The starting design is a nanobody that sits against an EfeO-type cupredoxin-like domain-containing protein from Leucobacter, using all three CDR loops and part of its framework.

Target sequence: MLAILLSVGLAGCAAGKPPVVPSDDDAKVAVTVRVVDNSFEPSEITIDAGQAVNWVFEGPSSEHDVVADDGSFVSELMRSGSYTHVFTDAGSFDYLCSTHPEMRGNVTVE

Starting nanobody: QVQLVETGGGLVQPGGSLRLSCTASGFIFSLKSMTWYRQAPGKQRELVAVILRVMGYTNYTDSVRGRFTISRDNTKNMVYLQMNSLKPEDTAVYYCNVFSGNSWGQGTQVTVSS

The predicted pose of the binder on its target:
């Protein structure tokens, strides 16, 4: 019966940033990506299914986030901090920063 | 295999409007996020706008934010760029693509001059 509640929440959300997905803070990190003004470093990585990526936000000036193009990982805006996502399925996962759409990255999961 | 055909460019005066269209084929359109890029003579191709497959989320570079609107029609395999309040600095060849795609169409020329 959750479909009824979804109709109530539809009005303003369709054009905005996808909903934040909670960080997988307990996961063992396989790869760290630095988030700096204005790039993901490295911007392209390859991991195995079941591994986690940790984005570390270093600023120093701007807030950034990570927004997956399929919505499967979406962080809050941060100037500093970290965000972790476990990739359970093989595939190619494009993402961007919502405030700097030229900041783009990819995770390939084998 | 991926084919992208851009149309709708032309010559307009500053402050004018144009609507660009992109017809896409060779992939499942509704499963792909789409972008518009532009390239002015002697410059690198730059991102203009993006529309993600998730929830129709859109975003823009600062130079066009508030003036340009990206949209898509999954039933027609089309992506659009509505360009308002055009400036001479918007003069470029405009290209659509899939997010992270490497296949390019011929583009459509937009020229903004008095």
């Amino acid at each position: 019966m959750l479909a009824i509640l979804l109709s109530v929440g539809l009005a303003g959300c369709a054009a905005g940033k996808p909903p934040v997905v909670p960080s997988d803070d307990d996961a063992k990190v396989a790869v760290t990506v630095r988030v700096v003004d204005n790039s993901f470093e490295p911007s392209e990585i390859t991991i195995d299914a079941g591994q986690a990526v940790n984005w570390v936000f270093e600023g120093p000036s701007s807030e950034h986030d990570v927004v997956a193009d399929d919505g499967s990982f979406v962080s809050e805006l941060m100037r500093s901090g970290s965000y972790t996502h476990v990739f359970t399925d093989a595939g190619s996962f494009d993402y961007l920063c919502s405030t700097h759409p030229e900041m783009r990255g990819n995770v390939t999961v084998e | 295999q991926v084919q992208l055909v851009e149309t709708g460019g032309g010559l307009v005066q500053p402050g004018g409007s144009l609507r660009l269209s992109c017809t896409a084929s060779g992939f499942i359109f509704s499963l792909k996020s789409m972008t518009w890029y532009r390239q002015a003579p002697g410059k690198q191709r730059e991102l203009v706008a993006v529309i993600l497959r998730v929830m129709g989320y859109t975003n823009y570079t600062d130079s066009v934010r508030g003036r340009f609107t990206i949209s898509r029609d999954n039933t027609k395999n089309m992506v659009y760029l509505q360009m308002n309040s055009l400036k001479p600095e918007d003069t470029a060849v405009y290209y659509c693509n899939v997010f992270s795609g490497n296949s390019w169409g011929q583009g459509t020329q937009v020229t903004v001059s008095s």

Residues are numbered sequentially along each chain, not by an antibody scheme. CDR2 spans the target's G16–P19 stretch, its acidic pair D69 and D70, and its surface around L96 and P101. CDR1 also reaches D69, while CDR3 lies against target strand residues D94, L96 and R104. The structures are all computed, so every effect on binding is a prediction rather than a measurement. Each design edits the template, the best nanobody so far, and replaces it only by coming out ahead.

What does R53A do, given that this CDR2 arginine forms salt bridges with target D69 and D70? The design comes out far behind in the prediction. Alanine only grazes D69, and binder Y37 loses its hydrogen bond to target R104. A methyl group probably offers the acidic loop too little in either reach or charge.

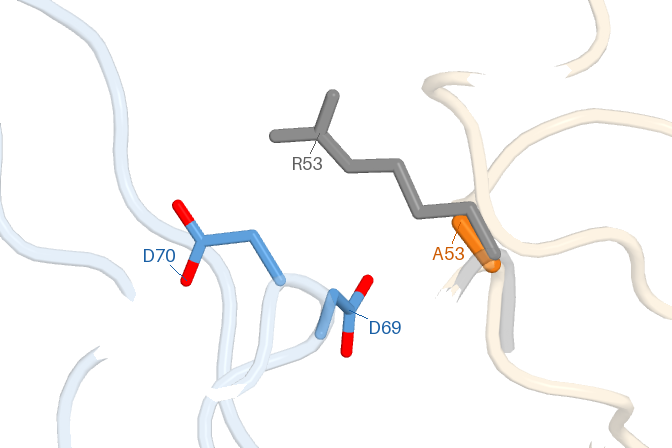
R53A beside target D69 and D70, with the old side chain gray, the new one orange and target residues blue. Only one of the repeated predictions is pictured each time, with dashes for its possible hydrogen bonds; the text goes by what most predictions agree on, which may be fewer bonds.

Binder G56 in CDR2 brushes target A14, and binder N102 in CDR3 has no lasting contact. How do G56N and N102S fare together? They come out ahead in the prediction, and both enter the template. Neither new residue holds a contact with the target, so the gain is unexplained and cannot be assigned to either edit.

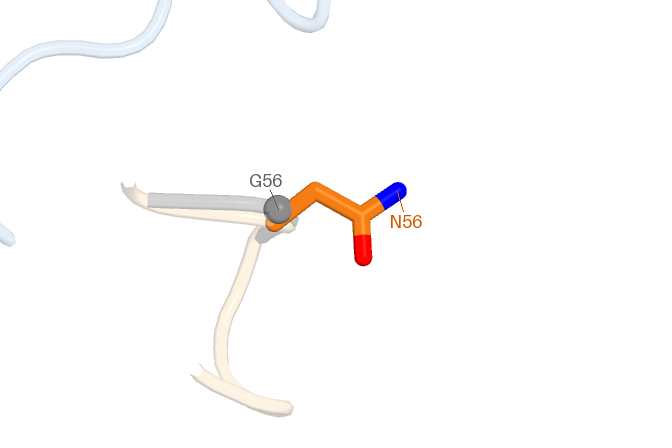
G56N, with no target residue near enough to draw.

In CDR2, N59 hydrogen-bonds to the backbone of target S98 and rests against P101. What follows from N59F? This design comes out ahead in the prediction and becomes the template. The ring meets target K17, L96, S98 and P101, and binder R65 gains a hydrogen bond to the target's T99 backbone, although binder V54 loses its hold on target P18 and D69. Covering a largely nonpolar patch seems to outweigh the lost hydrogen bonds.

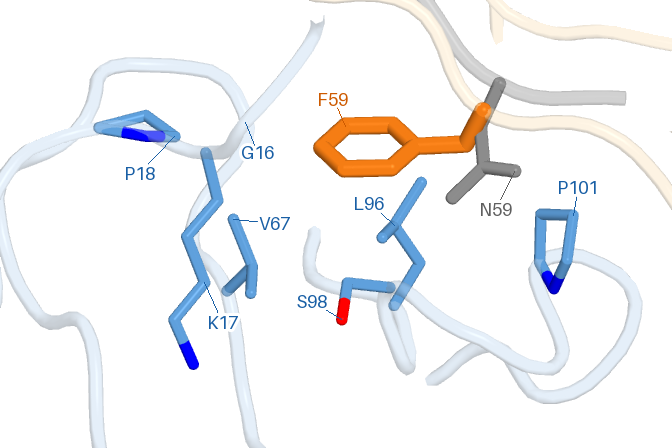
N59F among target K17, L96, S98 and P101.

Suppose V54G and F59R are combined, replacing a valine that touches target D70 and the ring over target L96. What happens? The pair comes out far behind in the prediction. Glycine keeps no stable contact, while arginine bonds to the target's S98 backbone and touches P101 but leaves K17 and L96. Lost nonpolar contact or a looser CDR2 could be responsible.

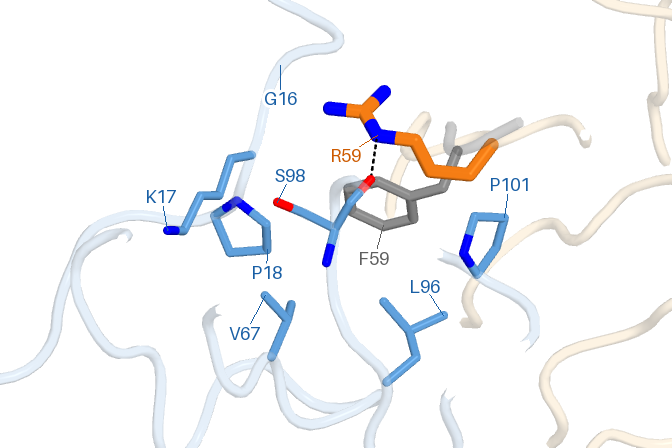
F59R with target K17, L96, S98 and P101.

What about V50P with S100V, where V50 in CDR2 leans on target L96 and S100 in CDR3 skims target D94 and R104? In the prediction this design comes out far behind. It has no reliable modelled placement, so its contacts cannot be read. Proline may distort the strand leading into CDR2, but the edits are not separated.

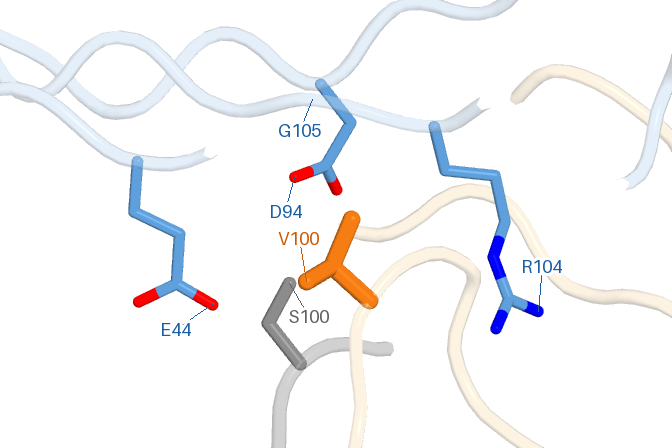
S100V with target D94 and R104.

The CDR1 residue S33 hydrogen-bonds to target D69. Does S33T change anything? It comes out level in the prediction, and serine stays. Threonine keeps both the hydroxyl and the bond, and its extra methyl apparently adds little.

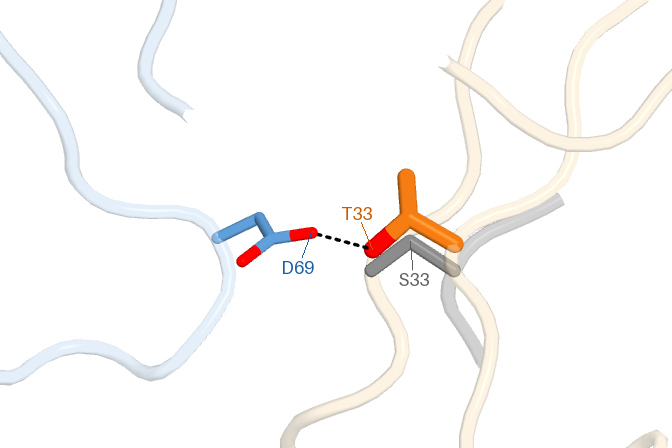
S33T beside target D69.

How does T58I fare, at a CDR2 position that only brushes target G16? It comes out behind in the prediction. Isoleucine makes no lasting target contact, and binder R65 loses its bond to the target's T99 backbone, which suggests an indirect effect.

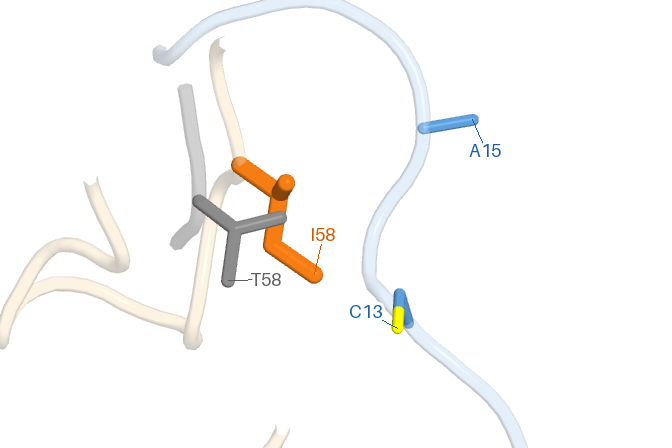
T58I with target C13 and A15.

With R53Y, an aromatic ring replaces the arginine that pairs with target D69 and D70. Where does this design land? Level with the template in the prediction, so arginine remains. Tyrosine lies against both aspartates, and that contact plausibly makes up for the missing salt bridges.

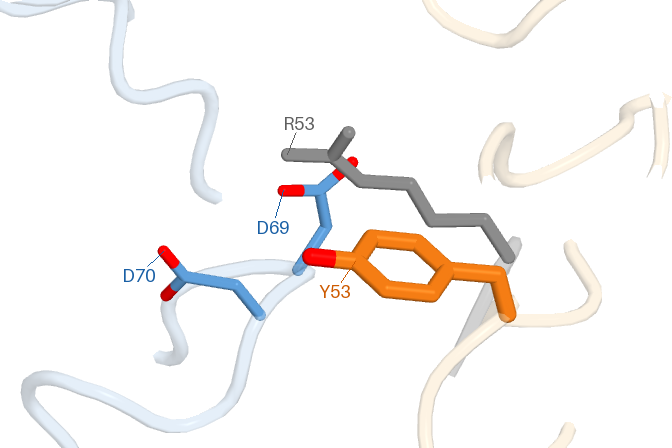
R53Y beside target D69 and D70.

What if S33D replaces the hydroxyl bonded to target D69 with a carboxylate? The design comes out far behind in the prediction. The aspartate forms a salt bridge with target R104 but sits close to the negative D69, and binder R53 loses its bridge to target D70. Repulsion in place of a hydrogen bond likely costs more than the new pairing returns.

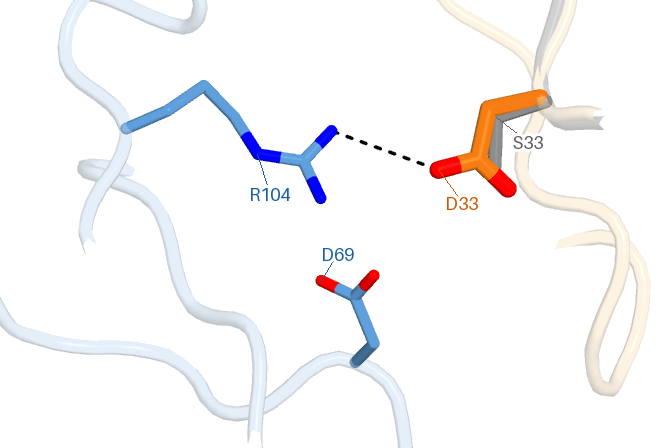
S33D near target D69 and R104, with the old binder laid onto the new pose.

Binder Y57 in CDR2 lies along target G16, K17 and P18, and binder F59 covers target K17, L96, S98 and P101. What do Y57W and F59N do together? They come out behind in the prediction. Tryptophan keeps tyrosine's contacts, bonds to the G16 backbone and reaches L96 and S98, while asparagine returns to its original contacts. Undoing the favorable N59F is the likely cost, though tryptophan's own effect is unknown.

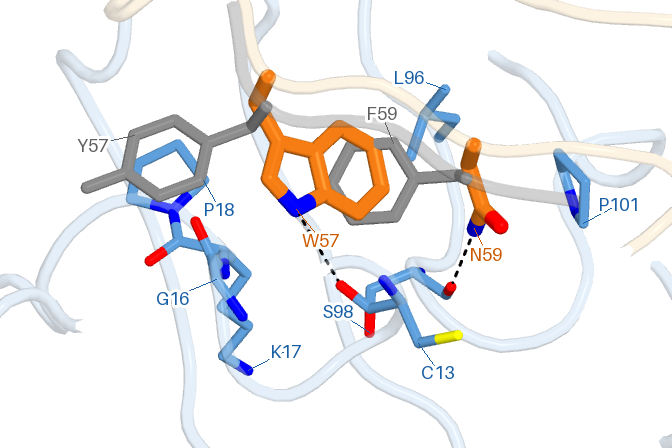
Y57W and F59N with target G16, K17, P18, L96, S98 and P101.

How does F59N fare alongside F99Q, which replaces the CDR3 ring resting on target D94, L96 and R104? This combination comes out far behind in the prediction. Glutamine touches only D94, asparagine gives up target K17 and L96, and binder R53 loses both salt bridges. Taking both rings off L96 probably leaves this nonpolar spot poorly covered.

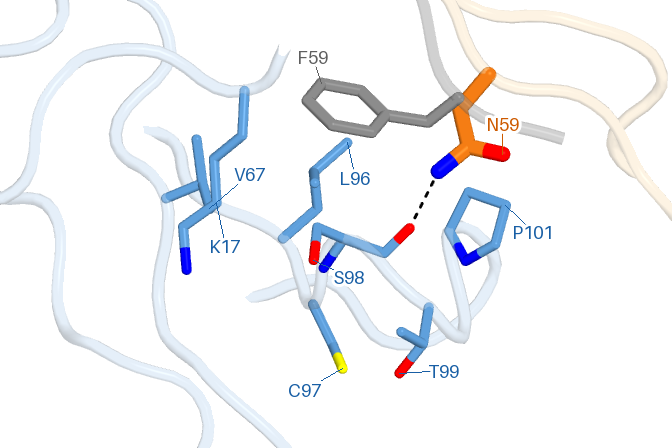
F59N with target K17, L96, S98 and P101.

What is the effect of S100G, which removes a side chain that only skims target D94 and R104? The design comes out ahead in the prediction and is the new template. Glycine merely grazes R104, but neighboring F99 now also touches target D69 and Y95. Binder L47 regains target E102, while binder Y37 loses its bond to R104. Glycine may give the ring room or backbone freedom to settle more fully.

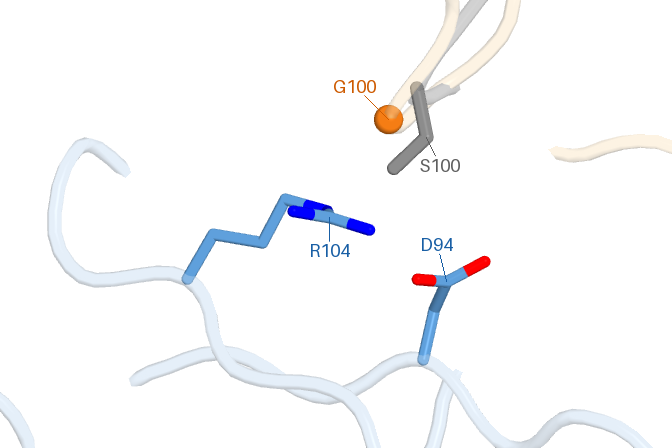
S100G beside target D94 and R104.

On this template, T58 still brushes target G16. What does T58I do here? It comes out behind in the prediction again. Isoleucine makes the same glancing contact, so the interface offers no explanation.

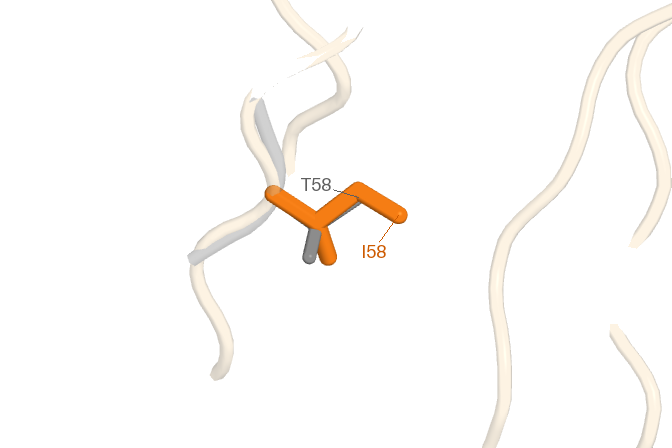
T58I, with no target residue within drawing range.

Where does R53S lead, putting a small hydroxyl where arginine bridges to target D69 and D70? In the prediction it comes out behind. Serine scarcely reaches D69, suggesting that polarity without length is not enough.

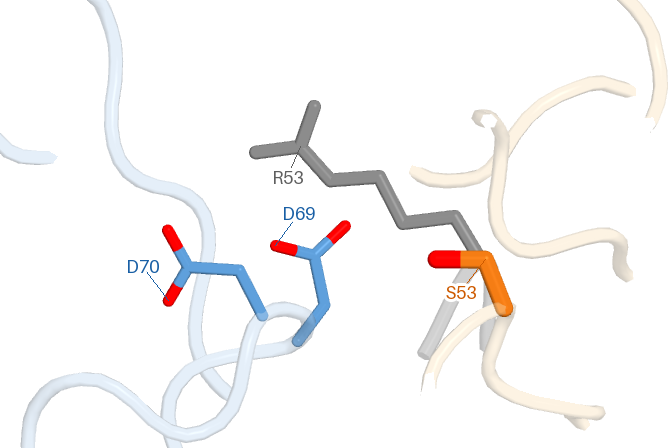
R53S beside target D69 and D70.

And how does R53A, removing those same salt bridges, fare on the present template? It comes out behind in the prediction, by less than it did on the starting design. Alanine holds no target contact here. Together with the serine and tyrosine results, this points to a need for a side chain that reaches both aspartates.

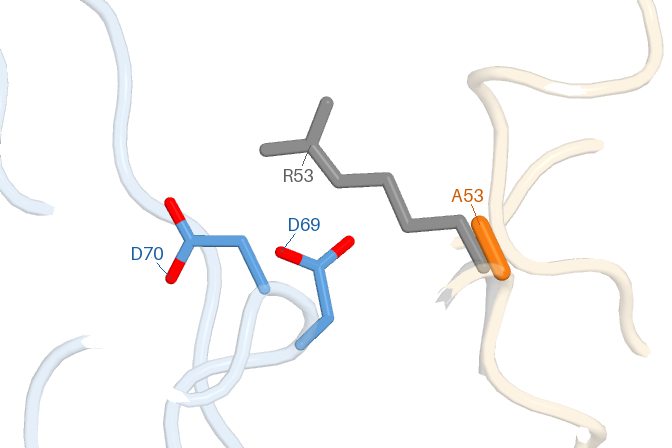
R53A with target D69 and D70.

Y57F removes the hydroxyl from the ring lying along target G16, K17 and P18. Does it matter? The prediction puts the two designs level, and tyrosine stays. Phenylalanine keeps the same contacts, so the ring appears to do the work.

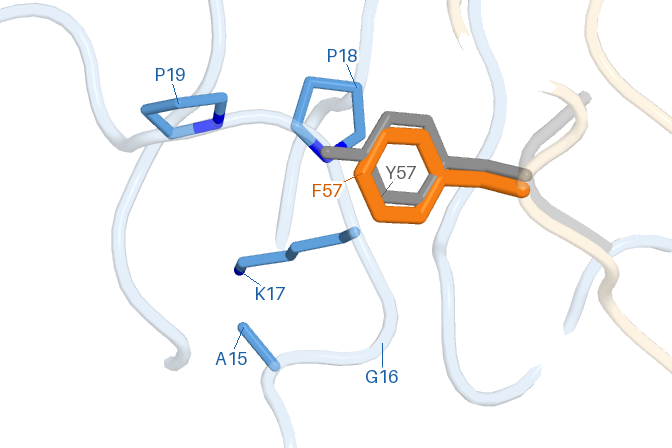
Y57F along target A15 to P19.

Binder F99 now touches target D69, D94, Y95, L96 and R104. What comes of F99I? This single edit comes out far behind in the prediction. Isoleucine retains only D94 and R104. Being hydrophobic is evidently insufficient, and a broad, flat ring probably spans this surface as a branched chain cannot.

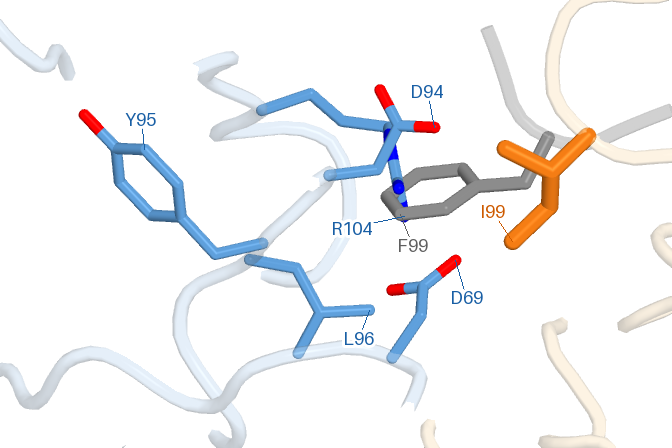
F99I among target D69, D94, Y95, L96 and R104.

What if F99K replaces that same ring while T58S trims the threonine near target G16? The design comes out far behind in the prediction. Serine grazes target A14. Lysine touches target L96 and forms a salt bridge with D69, but leaves D94, Y95 and R104, and binder R53 loses its own bridge to D69. Given F99I, the missing ring is the likelier cause, although serine may contribute.

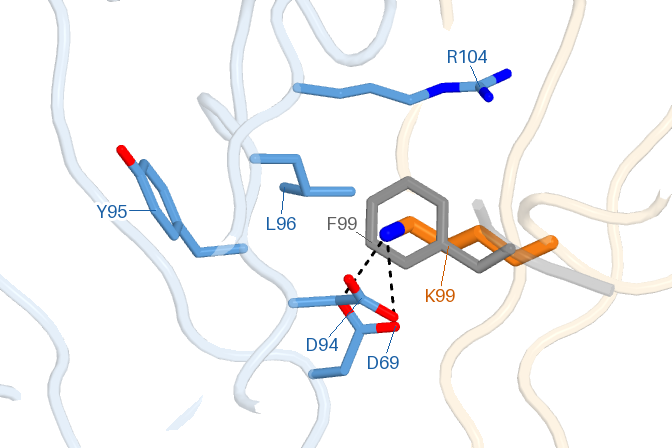
F99K among target D69, D94, Y95, L96 and R104.

T58V swaps a hydroxyl for a methyl on the residue brushing target G16. How does it compare? It comes out level in the prediction, and threonine is kept. The faint contact persists. Valine matches threonine's shape whereas isoleucine is larger, so size may matter more than polarity here.

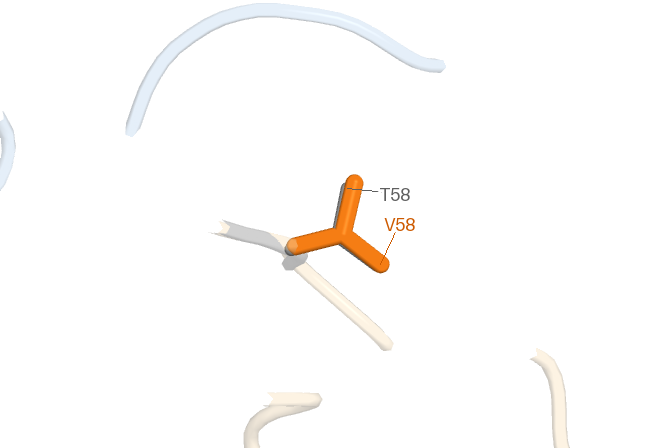
T58V, with no target residue close enough to show.

The best design carries G56N, N59F, S100G and N102S, and it comes out far ahead of the starting nanobody in the prediction, with a confidently modelled interface.

Final nanobody: QVQLVETGGGLVQPGGSLRLSCTASGFIFSLKSMTWYRQAPGKQRELVAVILRVMNYTFYTDSVRGRFTISRDNTKNMVYLQMNSLKPEDTAVYYCNVFGGSSWGQGTQVTVSS

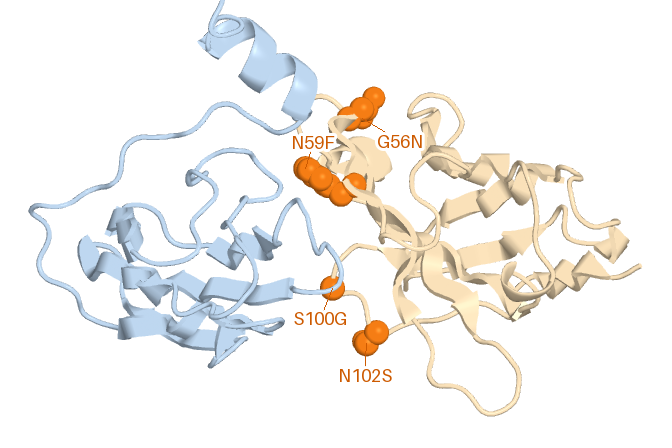
The final complex, with the target pale blue, the binder pale orange and side chains that differ from the start as orange spheres.

Against this target, the predictions favor phenylalanines at binder positions 59 and 99, both touching target L96, with one extending to K17 and P101 and the other to D94, Y95 and R104. They also favor glycine at binder position 100, next to the second ring. Tyrosine and phenylalanine serve about equally at binder position 57, along target G16 to P18. Binder L47, V50, L52 and V54 supply further contact, though none is tested alone.

At the target's acidic D69 and D70, the predictions favor a small hydrogen-bond donor, serine or threonine, at binder position 33 and a long side chain, arginine or tyrosine, at 53. On the binder, they argue against negative charge at 33, short side chains at 53, isoleucine at 58, the pairing of V50P with S100V, and giving up the ring at either 59 or 99.